Client: The target is 1-acyl-sn-glycerol-3-phosphate acyltransferase from Clostridia: MFYYFAKVIVRAIVKVIFRIKVKGLENIPKKGPVIICPNHISLLDPPVVGALLNRRIYFMAKEELFRNPFLKLLLGTGLGAFPVKRGTADLSAIKTALNHLKKGRAVGIFPEGTRSKTGKLQRAEPGVAMLAIKSKAPVVPVGIKGRYGLFSRVIINIGKPMTFEKYYDSKLSSQQLAEIGEEIMKEIAKLI

The starting nanobody, numbered sequentially along its chain, is: QVQLQESGGGLVQPGGSLRLSCAASGFTISDSIMYWVRQAPEKGLEWVSTIYPGGDYKYYKDSVKGRFTVSRDNAKNTLYLQMNSLKPEDAAQYYCAKFALDEDDDDGQINLEDYRGQGTQVTVSS

A model of the two together, with the target as the first chain:
Amino acid sequence: MFYYFAKVIVRAIVKVIFRIKVKGLENIPKKGPVIICPNHISLLDPPVVGALLNRRIYFMAKEELFRNPFLKLLLGTGLGAFPVKRGTADLSAIKTALNHLKKGRAVGIFPEGTRSKTGKLQRAEPGVAMLAIKSKAPVVPVGIKGRYGLFSRVIINIGKPMTFEKYYDSKLSSQQLAEIGEEIMKEIAKLI
Amino acid sequence: QVQLQESGGGLVQPGGSLRLSCAASGFTISDSIMYWVRQAPEKGLEWVSTIYPGGDYKYYKDSVKGRFTVSRDNAKNTLYLQMNSLKPEDAAQYYCAKFALDEDDDDGQINLEDYRGQGTQVTVSS
């Protein structure tokens, strides 16, 4: 209940403050497990994407954000975000994401891992590829184009779902994880 | 200990049907992402179908959509693959499989290898 009430409010605020255009909402499966993969340009990306897309999205968030008691309550209880450790494969975060997907939920992961300080797309972290292969869930690339300034134009382009059938039965090598990440980043690049 | 045993393979003519079964023990099939893979002679493994916990979400390789149906019987802890309109390219050893991360490995080790059974042979001949 709180999530959907907050979503309506955030959507209204975002549409008042920014000139938002969303394209391709029909590409997000209405039900079932899906991995939403946007590029990352701002701390506002999760609430903006979550408010504007047509599904509740359970985002990964940095573990450091959960150390603040107010942010822990807001991110964990209110928005359903879950913590991830940086710099290495975080199996606990992957298991948590898999559990959300097992329940038919949409999971949000920023494949770059960090916000782009230059506006250019970065390399994908291996976690997104591992999640896609282990879950066998579709991956929906999302391009966030623009910047979050007052009345600035922000375009959210939602790409077609991707699957990775040739990798689903494989052991995951570092090269295979990189190849999957590159495919995801290529699709995001077409959307920004 | 996780064990998977496939059965129901056999010889069919093109256009025929088979129903594969996968009896599972050592875990609860309804709590797991389960999938089917197949291997034709001198080829690598090929993913065929996936079924999610709850049974509402099922996915298929494009070449088998509309012909194959994955299902399960939670009371028997058994996974099924109904294969209709079989083609010669469907001939393969079929394996059911379970994700490794569905097991609770609490020691921090990564077990990325999924569990598979010994397989059941499907032969399609004119």

Consultant: All structures and binding changes here are computational predictions, not measurements.

Client: Does F99P improve or worsen binding?

Consultant: It greatly worsens predicted binding. Phe99, in the binder's CDR3 loop, rests against target Lys134, and with proline the model finds no reliable pose. Proline removes the aromatic ring and restricts the backbone, which this sequence apparently cannot accommodate. The start remains the parent sequence, the best design so far.

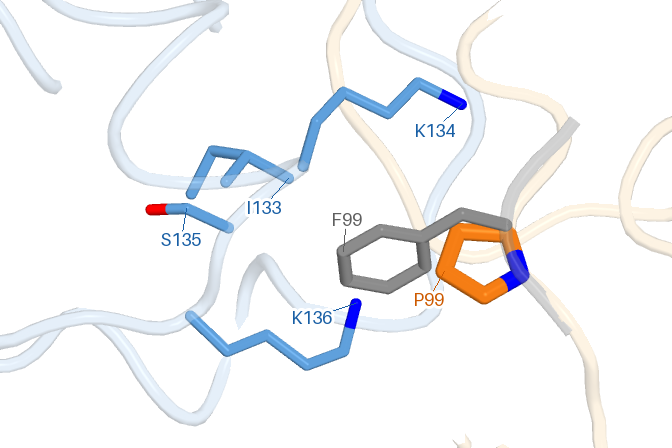
F99P near target Lys134 and Lys136, with the old side chain gray, the new one orange and target residues blue. Only one of the repeated predictions is pictured each time, with dashes for its possible hydrogen bonds; the text follows the consensus of the predictions, so the two can differ.

Client: If we make P53M, do we lose affinity?

Consultant: Yes, predicted affinity falls. Pro53 in CDR2 lies against target Lys102, while the methionine design has no dependable placement. Proline's rigidity may help shape this loop, and it stays.

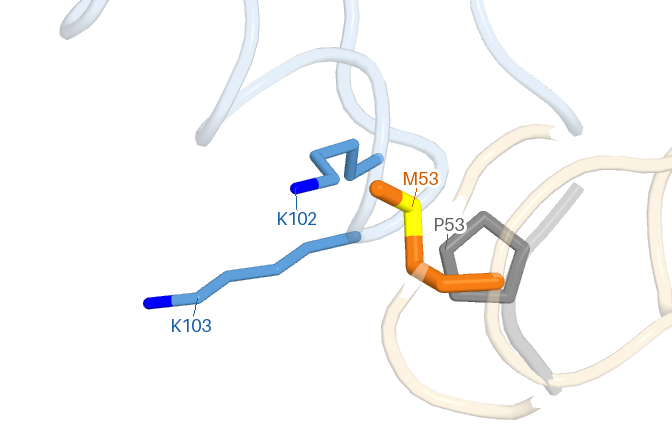
P53M beside target Lys102 and Lys103.

Client: How does S32E compare with the parent sequence?

Consultant: It is predicted to outperform it. Ser32 in CDR1 only grazes target Lys102, whereas the longer, negatively charged glutamate forms a salt bridge with it, a likely source of the gain. Binder Trp47 also adds a backbone hydrogen bond to target Asp169. S32E is carried forward.

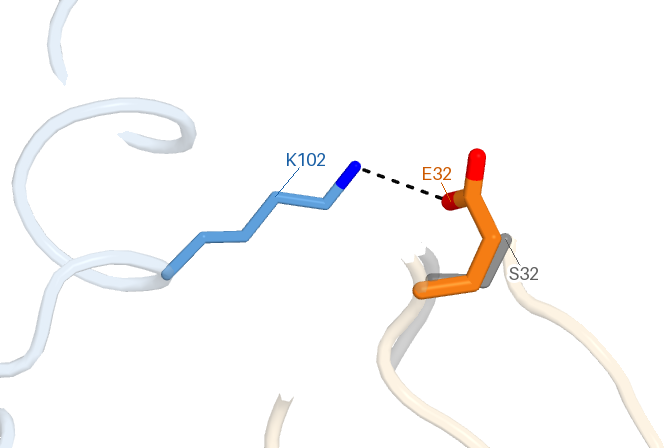
S32E beside target Lys102.

Client: Does D107S help or hurt binding?

Consultant: Neither; it looks neutral in the model. Neither aspartate nor serine at this CDR3 position keeps in contact with the target, which may be why the charge matters little. The parent sequence is unchanged.

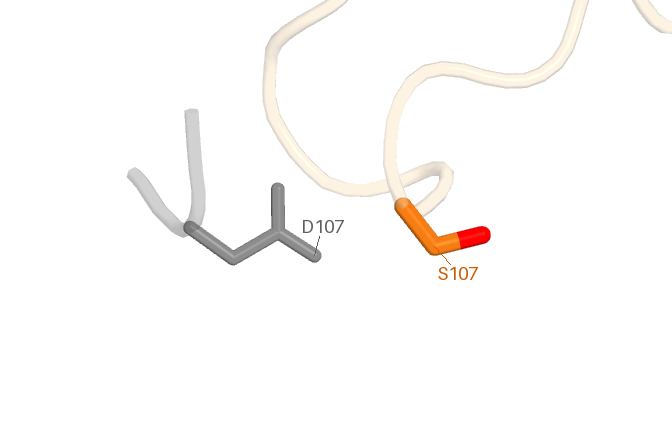
D107S, with no target residue close enough to draw.

Client: Would D31W cost us affinity?

Consultant: Yes, computed affinity drops. Asp31 in CDR1 has a backbone hydrogen bond to target Lys102. Tryptophan instead meets target Lys171, with the nanobody docked differently, so the bulky ring may encourage a less favorable arrangement. Asp31 stays.

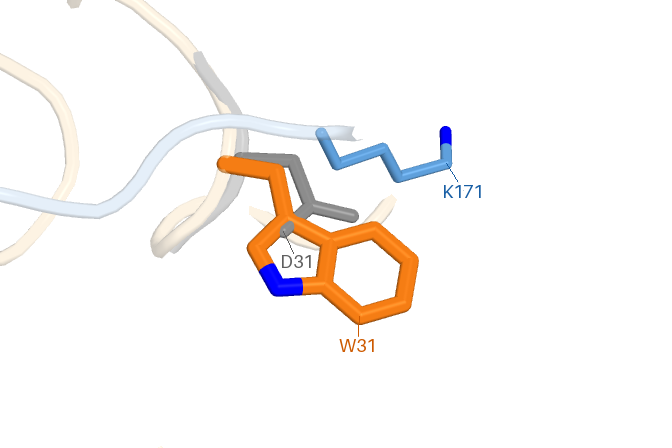
D31W with target Lys171.

Client: Evaluate T50K against the parent sequence.

Consultant: It is predicted to fall far short. Thr50 in CDR2 sits against target Lys136, and the lysine design cannot be placed with confidence. A long, positive side chain probably brings both crowding and repulsion here, so threonine is kept.

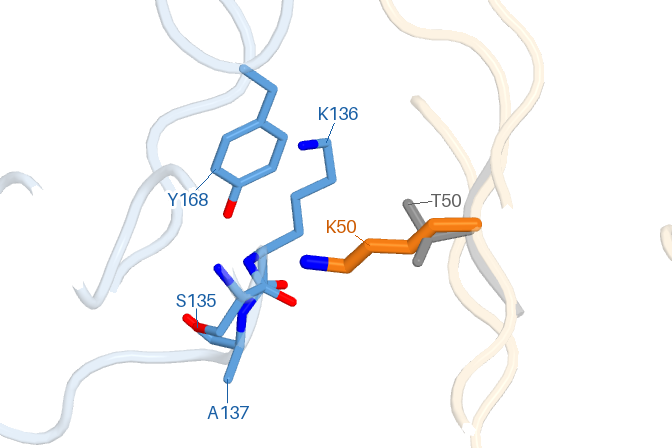
T50K near target Lys136 and Tyr168.

Client: Does Y52K improve or worsen binding to the target?

Consultant: It worsens it severely, the model predicts. Tyr52 in CDR2 nestles against target Pro33, Leu101 and Lys102, and hydrogen-bonds to the backbone of target Ser135. With lysine, no convincing pose emerges. A flexible, charged chain seems a poor substitute for a broad ring tipped with a hydroxyl, and tyrosine remains.

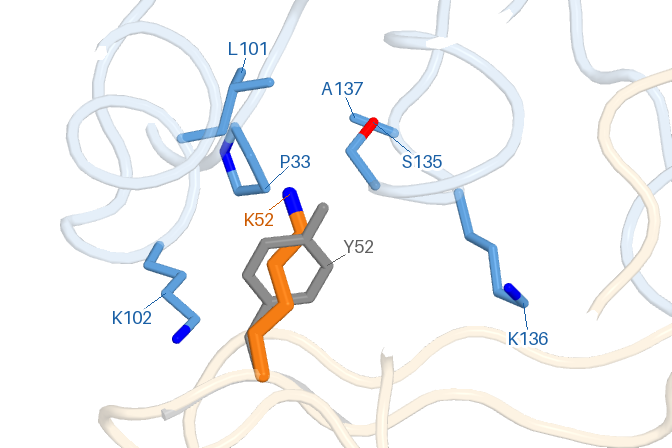
Y52K among target Pro33, Leu101, Lys102 and Ser135.

Client: If we make D114A, does affinity suffer?

Consultant: Yes, it is expected to fall. Asp114 in CDR3 forms a salt bridge with target Lys134, while the small, neutral alanine makes no lasting contact. Losing that charge pair probably explains the decline, and the replacement is dropped.

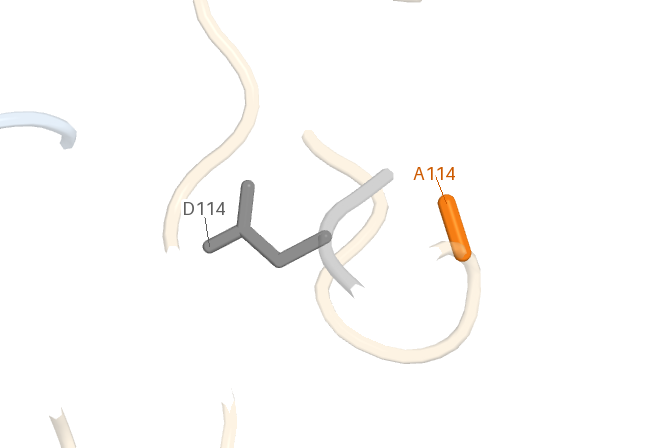
D114A, with no target residue within drawing range.

Client: How does I29F measure up to the parent sequence?

Consultant: It comes out ahead in the predictions. Neither residue at this CDR1 position steadily touches the target, so direct contacts don't explain why. Relative to the parent sequence, binder Tyr59 and Leu112 gain packing against target Pro138 and Met130, respectively, while binder Trp47 loses its hydrogen bond to target Asp169. Phenylalanine may act indirectly, through the loop's shape. I29F joins S32E.

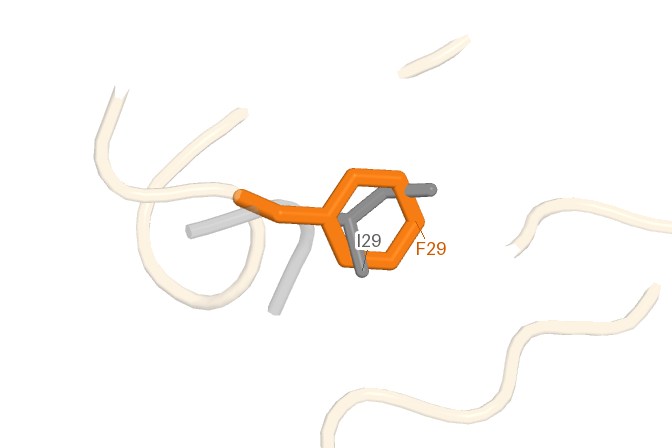
I29F, with no target residue near enough to show.

Client: Does I110D strengthen or weaken binding?

Consultant: It sharply weakens predicted binding. Ile110 in CDR3 makes a hydrophobic contact with target Leu91. Aspartate holds no steady contact, and the pose shifts. A charged group is presumably ill suited to this oily surface, so isoleucine stays.

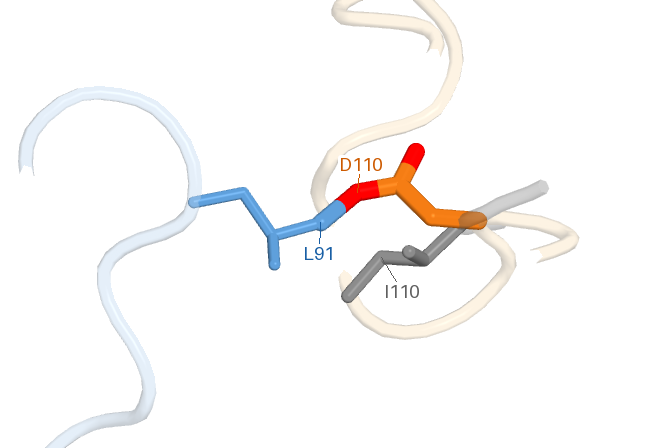
I110D near target Leu91.

Client: Do we lose affinity with D31Y?

Consultant: Yes, the predicted loss is large. In this parent sequence, binder Asp31 only brushes target Lys102. Tyrosine, like tryptophan, lies against target Lys171 in a different pose. That suggests the trouble comes from adding an aromatic ring more than from losing a contact. The replacement is not kept.

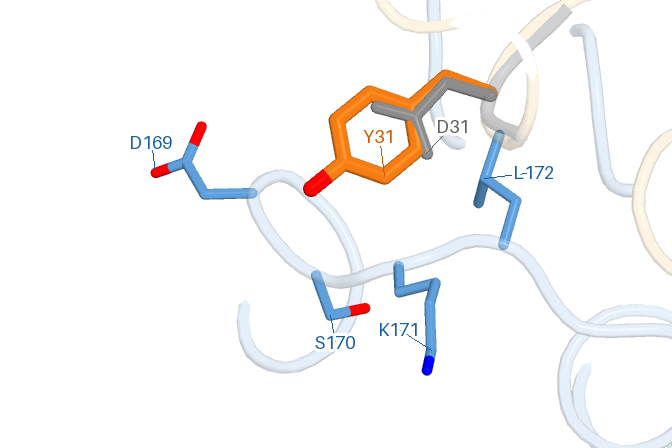
D31Y near target Asp169, Lys171 and Leu172.

Client: How does I33H fare against the parent sequence?

Consultant: It is expected to do much worse. Ile33 in CDR1 leans on target Lys102, and histidine leaves the pose uncertain. Lysine has a hydrocarbon stem beneath its charge, which probably suits isoleucine better than a polar ring. Ile33 is retained.

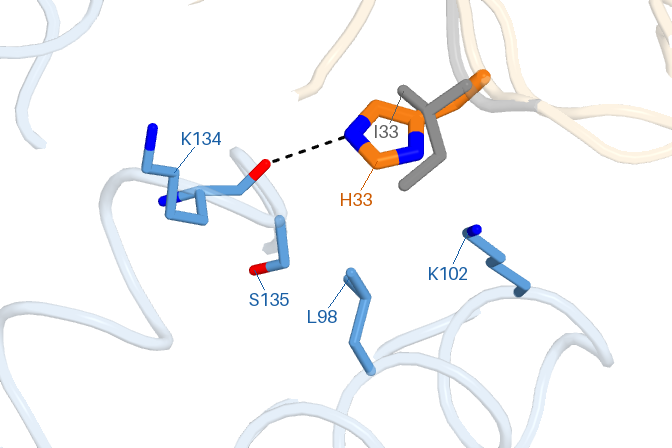
I33H among target Leu98, Lys102, Lys134 and Ser135.

Client: On the current parent sequence, does F99P improve or worsen binding?

Consultant: It improves predicted binding. Binder Phe99 contacts target Leu98 and Lys134, while proline scarcely reaches Lys134. However, binder Tyr35 gains a hydrogen bond to that lysine's backbone, and binder Ala100 and Trp47 gain backbone hydrogen bonds to target Lys134 and Asp169, respectively. These may outweigh the packing lost by binder Leu45, Tyr57 and Tyr59 against target Asp169, Lys31 and Pro138.

The same replacement does very poorly in the starting sequence, so its effect evidently depends on S32E, I29F or both. F99P is now carried forward.

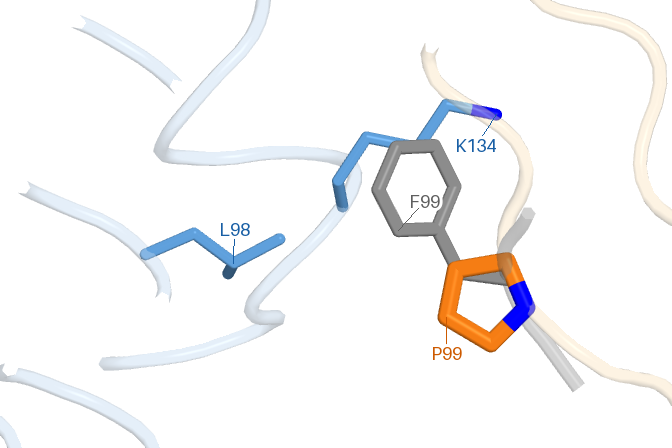
F99P beside target Leu98 and Lys134.

Client: Would Y52R lower affinity?

Consultant: Yes, modelled affinity falls steeply. Binder Tyr52 still engages target Pro33, Leu101, Lys102 and Ser135, and arginine, like lysine, gives no trustworthy pose. Both remove the ring and put positive charge near target Lys102, and either change could be responsible. Tyrosine stays.

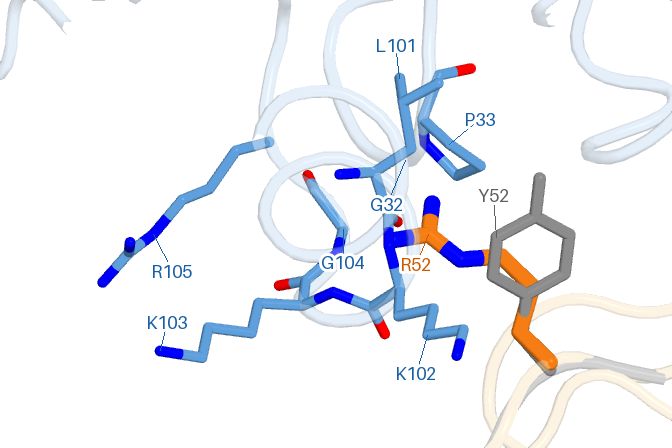
Y52R near target Pro33, Leu101 and Lys102.

Client: Evaluate how I110Q compares with the parent sequence.

Consultant: It is predicted to underperform by a wide margin. Binder Ile110 now touches both Leu91 and Met130 on the target, whereas glutamine has no stable contact and the nanobody sits differently. Since a neutral polar residue fares badly too, this position seems to need hydrophobic packing. Isoleucine is kept.

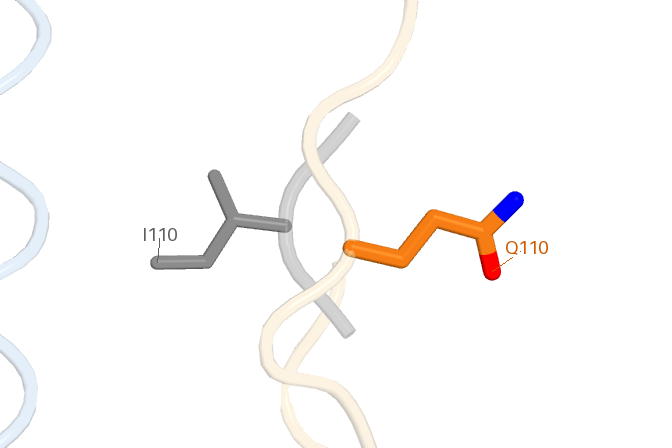
I110Q, with no target residue close enough to appear.

Client: Can you tell me whether A100Q improves or worsens binding?

Consultant: Neither; predicted binding is about the same. Ala100 in CDR3 has a backbone hydrogen bond to target Lys134, and glutamine preserves it, plausibly because the bond does not rely on this side chain. Binder Asp102 gains a salt bridge with target Lys95, without a clear net benefit. The parent sequence stands.

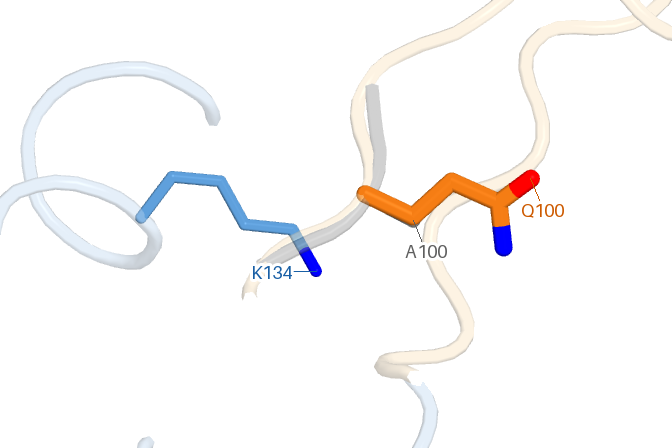
A100Q beside target Lys134.

Client: Which design is best overall?

Consultant: The one combining I29F, S32E and F99P. It has a confidently modelled interface and is predicted to bind far better than the start: QVQLQESGGGLVQPGGSLRLSCAASGFTFSDEIMYWVRQAPEKGLEWVSTIYPGGDYKYYKDSVKGRFTVSRDNAKNTLYLQMNSLKPEDAAQYYCAKPALDEDDDDGQINLEDYRGQGTQVTVSS

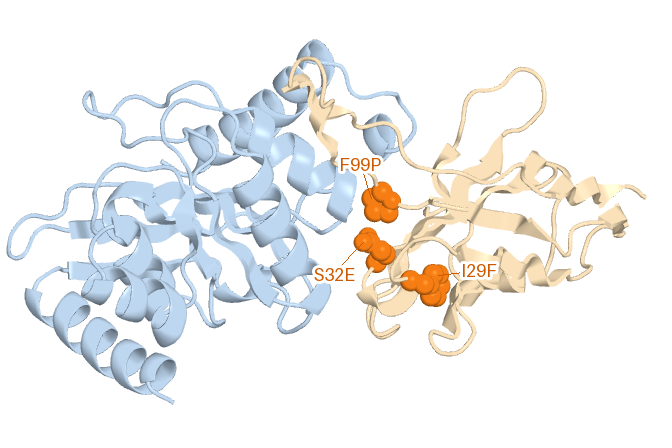
The final complex, with the target pale blue, the binder pale orange and side chains that differ from the start as orange spheres.

Client: What does this target want from a binder?

Consultant: The predictions favor acidic partners and close packing around the target's lysines. Binder Glu32 pairs with target Lys102, which binder Ile33, Tyr52 and Pro53 also flank. Target Lys134 takes a salt bridge from binder Asp114 and hydrogen bonds from binder Tyr35, Ala100 and Leu112. Hydrophobic Ile110 on the binder suits target Leu91 and Met130. In the framework, Trp47 lies against target Lys136, Glu165 and Tyr168, though no replacement tests its importance.

Within the binder, the predictions also favor Phe29, and Pro99 once Phe29 and Glu32 are present. They argue against lysine at 50, positive residues at 52, large aromatics at 31, histidine at 33, methionine at 53, removing the acid at 114, and polar or charged side chains at 110.